# Designing an antibody against the thioester hydrolase YbgC

The target is acyl-CoA thioester hydrolase YbgC from Planctomycetia: MSQQHTLTIRVNYHETDGQGRVHHANYLNYFERGRVELLRSLGSSYKQFEADGRMLVVAEMNVKYHQMAEFDDELTLTTTVLEAHGARIRHRYEIFRDDELLVFAESVIACVRSDGRATRLPAELQQGRRRS

The starting antibody Fv, numbered sequentially along each chain, is: VH: EVQLQESGPSLVKPSQTLSLTCSVTGDGASRVTVSWIRKFPGNKLEYMGYISYTDRLIYHPSLKSRISITRDTSKNQHYLQLSSVTTEDTATYYCANGRLEYWGEGTLVTVSA VL: DIVLTQSPATLSVTPGDSVSLSCRASQSVDVLFHWYQQKSHESPRLLIKYIKSLESGIPSRFSGSGSGTDFTLSINSVETEDFGMYFCQQSRNRLWTFGGGTKLEIK

A model of the two together, with the target as the first chain:
Amino acid sequence: MSQQHTLTIRVNYHETDGQGRVHHANYLNYFERGRVELLRSLGSSYKQFEADGRMLVVAEMNVKYHQMAEFDDELTLTTTVLEAHGARIRHRYEIFRDDELLVFAESVIACVRSDGRATRLPAELQQGRRRS
Amino acid sequence: EVQLQESGPSLVKPSQTLSLTCSVTGDGASRVTVSWIRKFPGNKLEYMGYISYTDRLIYHPSLKSRISITRDTSKNQHYLQLSSVTTEDTATYYCANGRLEYWGEGTLVTVSA
Amino acid sequence: DIVLTQSPATLSVTPGDSVSLSCRASQSVDVLFHWYQQKSHESPRLLIKYIKSLESGIPSRFSGSGSGTDFTLSINSVETEDFGMYFCQQSRNRLWTFGGGTKLEIK
């Protein structure tokens, strides 16, 4: 079974533009929150990762915007690990309002050392096979 | 995890109103968008519409003049009404969650004199 | 309406064969493309969402591929429990549509 976490997000006023809609760049911040909480739900944390000499950095992000969210919307963000092996994790992000998909995204996250060189993911994050 | 189950009459006469109920149970049942789908003889599937847990409605354009989807939040029940039915409305009717991940068992409704 | 055209209408195979089912969309559906299985006397079951992501509990012999308007469901080494109907579905716009289905049957 793929590892996933669901986060409820209330859209704050400062996240919206002059038309009352979430600025497209602010979805990346939601995705980061999703990744942070997903890692926490797996018994780890970004803080502990960095204490162990590892960092997780965004290598790629692909986002599709189907509908816009607005101030005070209640959103559901589901973050799913698609693959996790070697020095890379792939995630999928689904943002819903009332079970309507607003935003779909996928990312590639790289595990690196403080000097920027790739390093293997800790065993607890490895997924030996892909599952949806 | 939610469960959905359709109920209602299996036989409806032409020109009457087909009325079905979808009962939603399980954890999170009060926050479930319910979609209605039907499968015709010959295995054709048609998405009919939905009602969200915030009462947003979408209807298939071809059914718009005959379809009504409503819900009762106190019972976690959702209702499909299709008026002025003909034999062409004979189908197995399903309710499902808004993402079509969890489906009811389906109920065959036959429209016949 | 986005029309999904599945081919072939019927595939007759022996267990152990590998097969591919095709679905073509009348316009791009991006990644909002999904596959369902329906066995006799059962409800549809979501197999694959977003072109290639297997749902939990779906055997790895199933895979999805494609992009744009041309999509394929592959079954590597068909097993007896795989016989039934397969439907593609798009969720790109609010009027969701299904393909006409492919029947996978024993030869």

Every structure here, and every gain, loss or tie in binding, is computed rather than measured.

## Light L54→M

Is light L54→M good or bad for binding? Neither, the prediction says. Leucine at this CDR-L2 position makes no stable contact with the target, and neither does the similarly hydrophobic methionine. The starting design remains the reference, against which each mutant is compared.

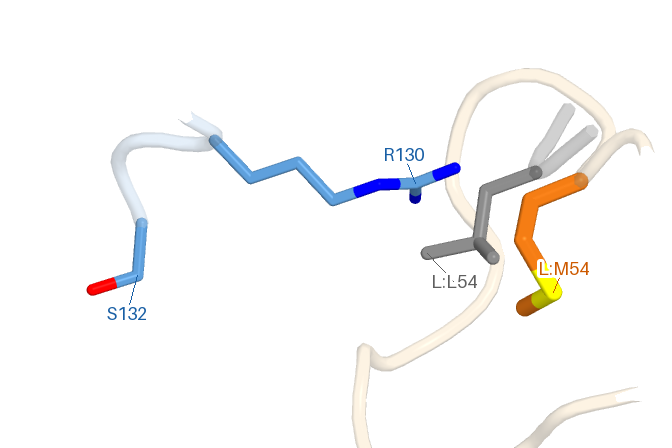
Light L54→M with target R130 and S132, showing the old side chain in gray, the new one in orange and target residues in blue. Dashes in these pictures mark polar contacts in a single prediction; only those that persist from model to model count as bonds in the text.

## Light L32→E

Is binding preserved in the light L32→E mutant? No, it is predicted to fall sharply. The CDR-L1 leucine rests against target H66, while the glutamate mutant cannot be placed reliably. Burying a charge in place of a hydrophobic contact probably costs too much.

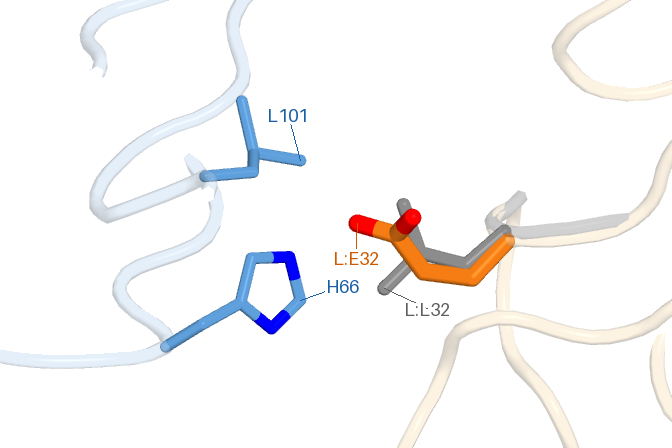
Light L32→E, overlaid on the reference pose, with target H66 and L101.

## Light R92→F

Is binding diminished by light R92→F? No, predicted binding holds level. Neither side chain at this CDR-L3 position touches the target consistently, which may be why trading a charge for a ring matters so little.

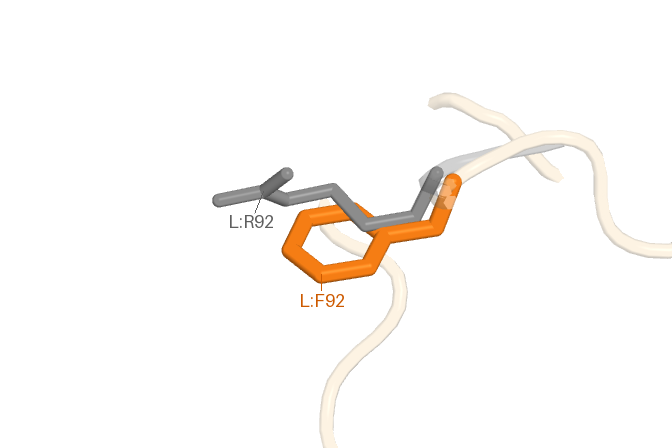
Light R92→F, with no target residue close enough to draw.

## Light S56→G

Is light S56→G a gain-of-affinity substitution? No, computed affinity is about the same. The CDR-L2 serine has no lasting contact to give up, and glycine only grazes target M1.

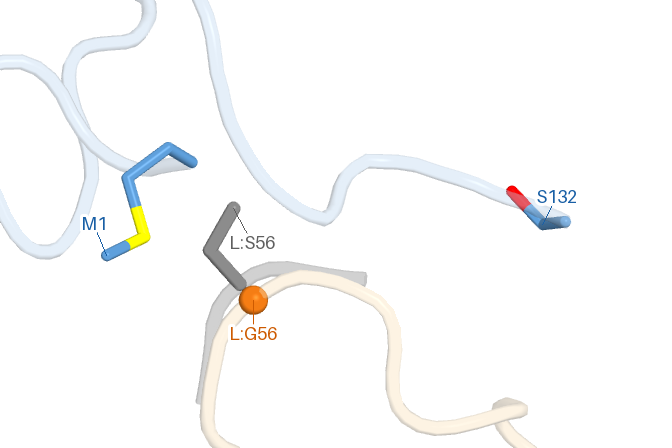
Light S56→G with target M1 and S132.

## Heavy G98→Y

Is heavy G98→Y good or bad for binding? Very bad, by prediction. This CDR-H3 glycine just brushes target D99, and the mutant has no trustworthy bound arrangement. Tyrosine may be too bulky here, or the loop may need glycine's backbone flexibility.

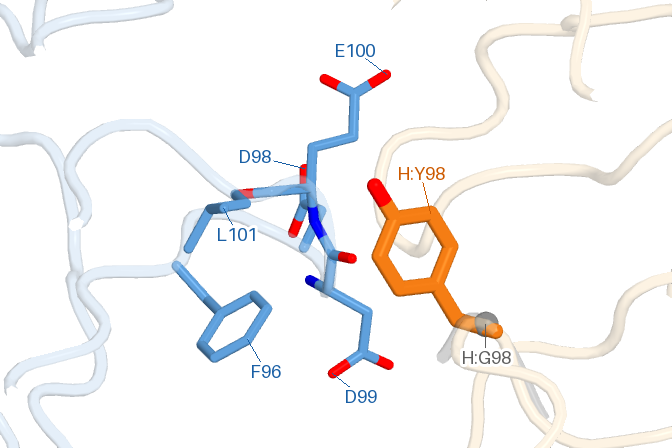
Heavy G98→Y, overlaid on the reference pose, with target F96, D98, D99, E100 and L101.

## Light Y50→L

Does the light Y50→L mutant preserve binding? No, modelled binding is much weaker. The CDR-L2 tyrosine lies against target R92, E94 and F104 and hydrogen-bonds to E94. The mutant's placement is uncertain, but leucine has neither the flat ring nor the hydroxyl that these contacts seem to use.

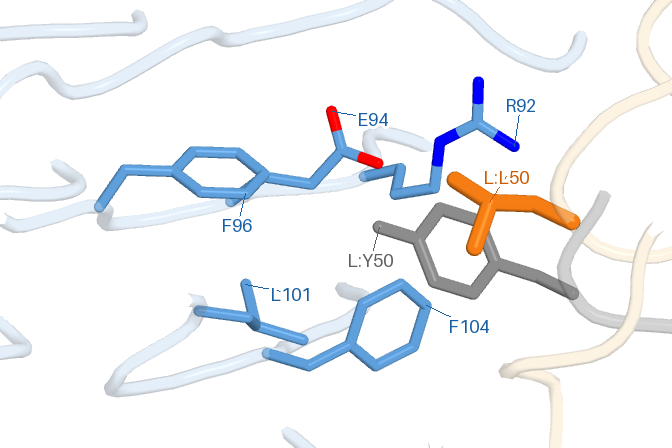
Light Y50→L with target R92, E94, F96, L101 and F104.

## Heavy T54→E

Does heavy T54→E diminish binding? Yes, a drop is predicted. The CDR-H2 threonine nestles against target D98 and hydrogen-bonds to it. With glutamate, the model settles on no dependable pose. Losing that compact hydroxyl contact is a plausible cause, and repulsion from D98 could add to it.

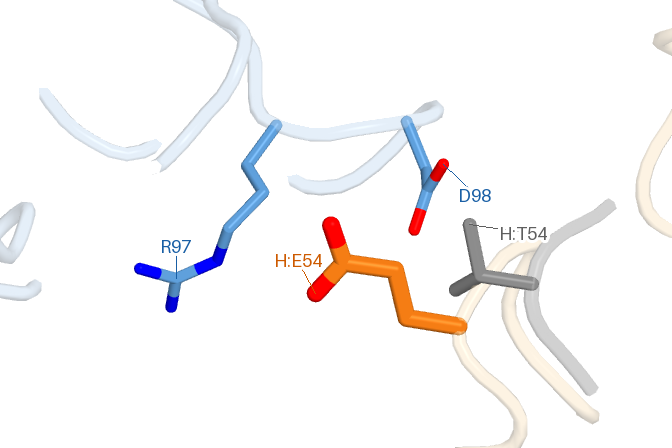
Heavy T54→E with target R97 and D98.

## Heavy R99→Y

Does heavy R99→Y gain affinity? No, it is expected to lose a great deal. The CDR-H3 arginine leans on target F96 and D99 and forms a salt bridge with D99. The mutant's binding mode is unresolved. Tyrosine might still pack, but it cannot supply the positive charge that suits this acidic loop.

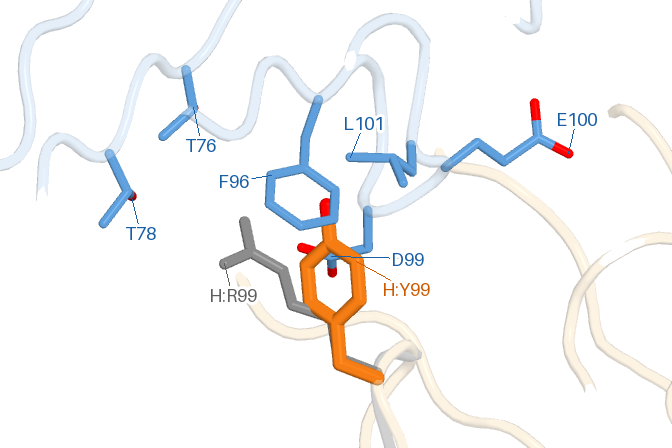
Heavy R99→Y, overlaid on the reference pose, with target T76, T78, F96, D99, E100 and L101.

## Heavy T54→K

Is heavy T54→K good or bad for binding? Bad, according to the prediction. Lysine forms a salt bridge with target E74, and light L32 picks up target L101, but threonine's hydrogen bond and packing with D98 are gone. Since both charges fare worse here, the short hydroxyl side chain seems to matter more than charge.

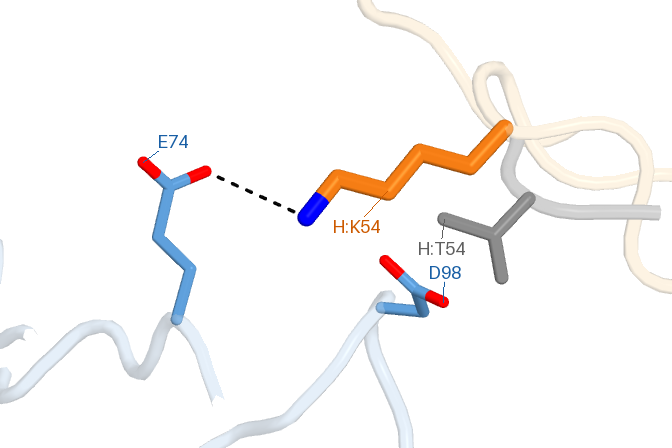
Heavy T54→K with target E74 and D98.

## Light V31→A

Is binding preserved with light V31→A? Yes, predicted binding is essentially intact. The CDR-L1 valine sits against target F104, which alanine hardly reaches. Light L32 gains contact with target L101, while light K49 loses its salt bridge to target E94. Either valine contributes little or these shifts balance out.

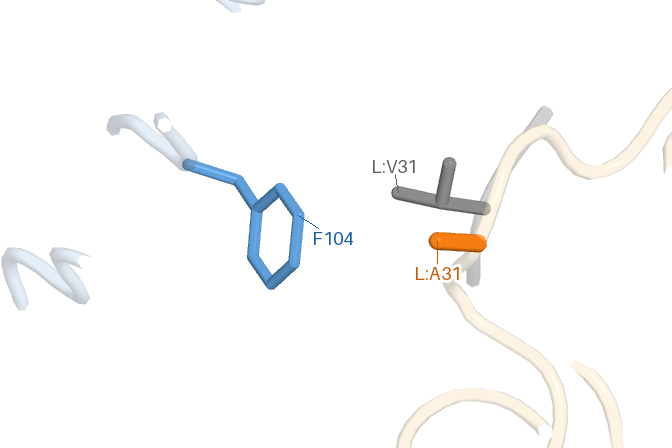
Light V31→A with target F104.

## Light D30→K

Is binding diminished in the light D30→K mutant? Yes, severely, in the model. The CDR-L1 aspartate packs with target K64 and forms a salt bridge to it. No convincing pose emerges for the mutant, plausibly because the substitution sets lysine against lysine.

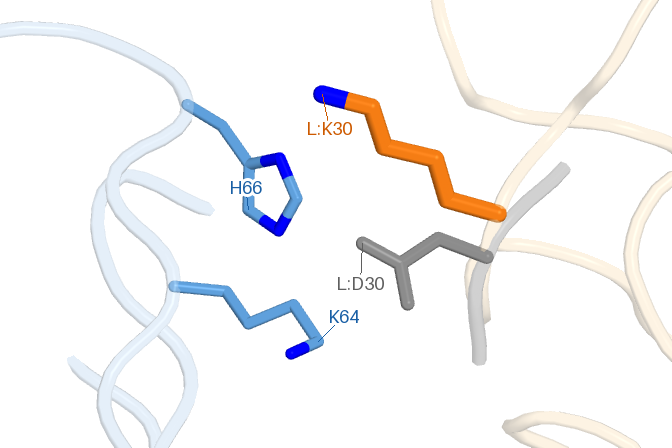
Light D30→K with target K64 and H66.

## Heavy Y53→F

Is heavy Y53→F a gain-of-affinity substitution? No, predicted affinity hardly moves. The CDR-H2 ring still rests on target D98 but loses its hydrogen bond there. Heavy S52 gains one to D98, perhaps compensating, and the bridge from light K49 to target E94 drops out. The tyrosine hydroxyl looks dispensable.

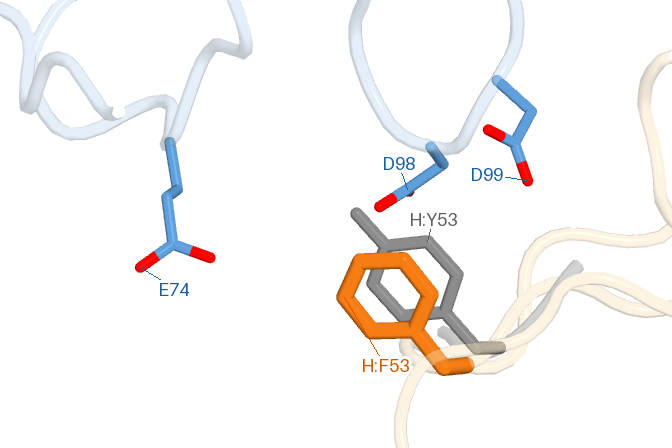
Heavy Y53→F with target E74, D98 and D99.

## Light E55→Y

Is light E55→Y good or bad for binding? The calculation says neither. Both CDR-L2 side chains lack a persistent target contact. An unfavorable approach of light K49 to target R92 disappears, without evident benefit. The reference is still the starting design.

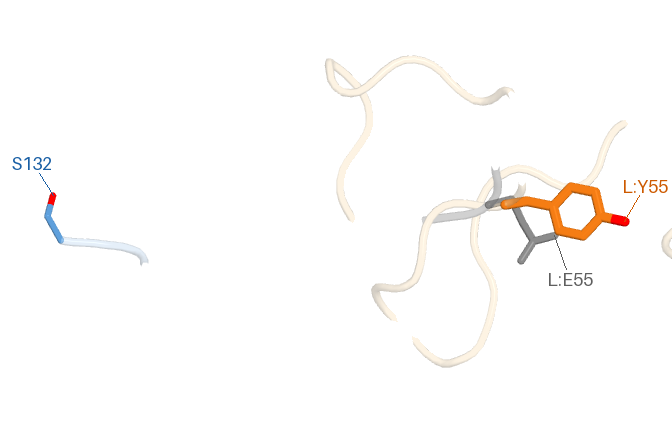
Light E55→Y with target S132.

## Light V31→F

Does binding survive light V31→F? It does, and it is predicted to improve. Where valine reaches only target F104, phenylalanine also contacts K64, H66 and L101. Alanine's neutral result fits the same reading: small side chains probably leave unused a patch that a ring can cover.

Elsewhere, light Y50 gains packing with target L101, light E55 a salt bridge to target R92, and heavy S52 a hydrogen bond to target D98. Heavy T33 loses its bond to the target D98 backbone, and light D30 its bridge to target K64. This mutant becomes the reference.

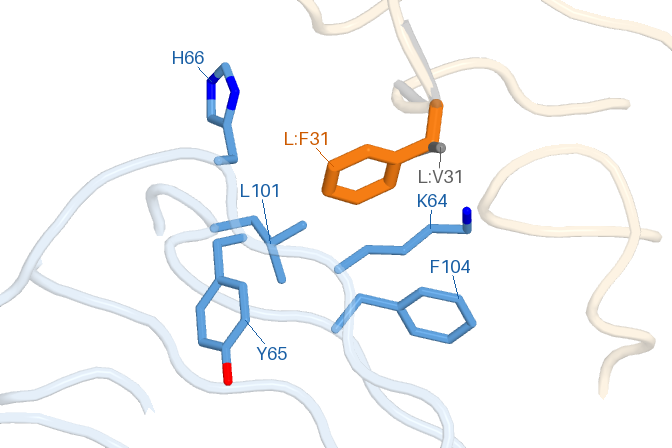
Light V31→F, with the old binder overlaid on the new pose, beside target K64, Y65, H66, L101 and F104.

## Heavy Y53→I

Does heavy Y53→I diminish binding? No, predicted binding is enhanced. Tyrosine lies against target D98, which isoleucine only skims, so the local contact does not explain the gain.

Heavy Y50 now packs with and hydrogen-bonds to target D99, and heavy R99 bonds to target T76. Meanwhile heavy T33 stops packing on target D99, as do heavy T54 and R56 on target D98. Removing the ring, which phenylalanine retained, may let the heavy chain settle differently. This mutant is the new reference and also carries light V31→F.

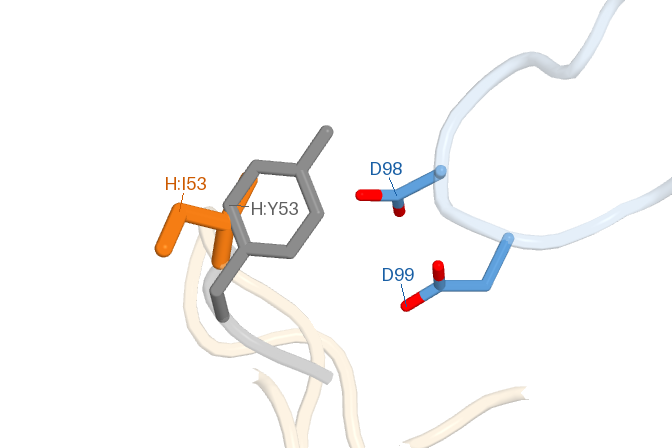
Heavy Y53→I with target D98 and D99.

## Heavy Y50→Q

Is heavy Y50→Q a gain-of-affinity substitution? No, computed affinity falls steeply. The CDR-H2 tyrosine packs with and hydrogen-bonds to target D99, whereas glutamine holds no stable contact. Heavy R99 also loses its bond to target T76, and light L32 and K49 stop packing on target L101 and R92, respectively. The rigid ring may help seat both chains, so the reference keeps it.

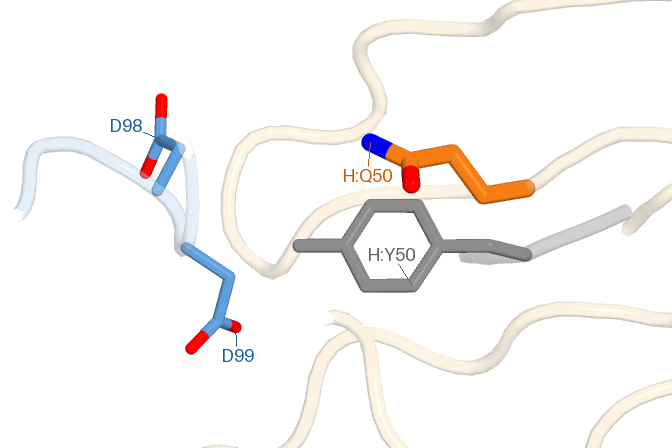
Heavy Y50→Q with target D98 and D99.

## The final design

The best design combines light V31→F/heavy Y53→I. It is predicted to bind far better than the start, with a confidently modelled interface.

Its sequence is: VH: EVQLQESGPSLVKPSQTLSLTCSVTGDGASRVTVSWIRKFPGNKLEYMGYISITDRLIYHPSLKSRISITRDTSKNQHYLQLSSVTTEDTATYYCANGRLEYWGEGTLVTVSA VL: DIVLTQSPATLSVTPGDSVSLSCRASQSVDFLFHWYQQKSHESPRLLIKYIKSLESGIPSRFSGSGSGTDFTLSINSVETEDFGMYFCQQSRNRLWTFGGGTKLEIK

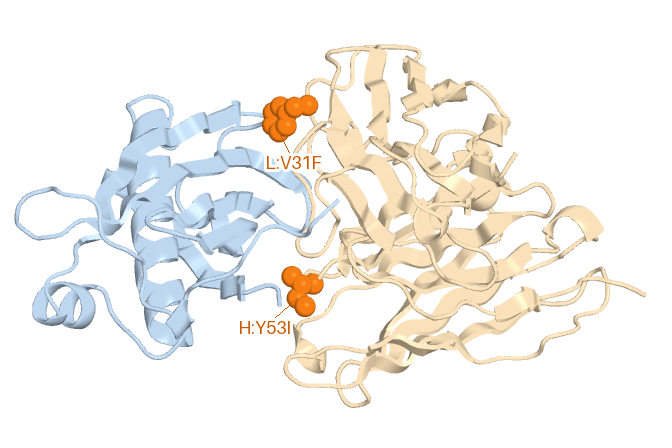
The final complex, with the target in pale blue, the antibody in pale orange and the changed side chains as orange spheres.

## What this target wants

At the target's acidic D98–E100 loop, the predictions favor positive charges and hydrogen-bond donors. Heavy R99 and Y50 engage D99, and replacing either is costly. Heavy T33 also bonds to D99, while heavy R56 pairs with D98 and light R94 with E100, though these positions are untested. Nearby, isoleucine is preferred to tyrosine at heavy 53.

On the target patch of K64, Y65, H66, L101 and F104, the predictions favor an aromatic ring at light 31 and a hydrophobic leucine at light 32. Light 50 does best as tyrosine, covering F104 and bonding to E94. Light K49 also pairs with E94, and light 53–55 engage target R92.

The predictions argue against bulk at heavy 98, a long charged side chain at heavy 54, glutamate at light 32 and lysine at light 30. The substitutions tried at light 54, 55, 56 and 92 are neutral in the starting design, but all these positions touch the target in the final model, so that tolerance may not carry over.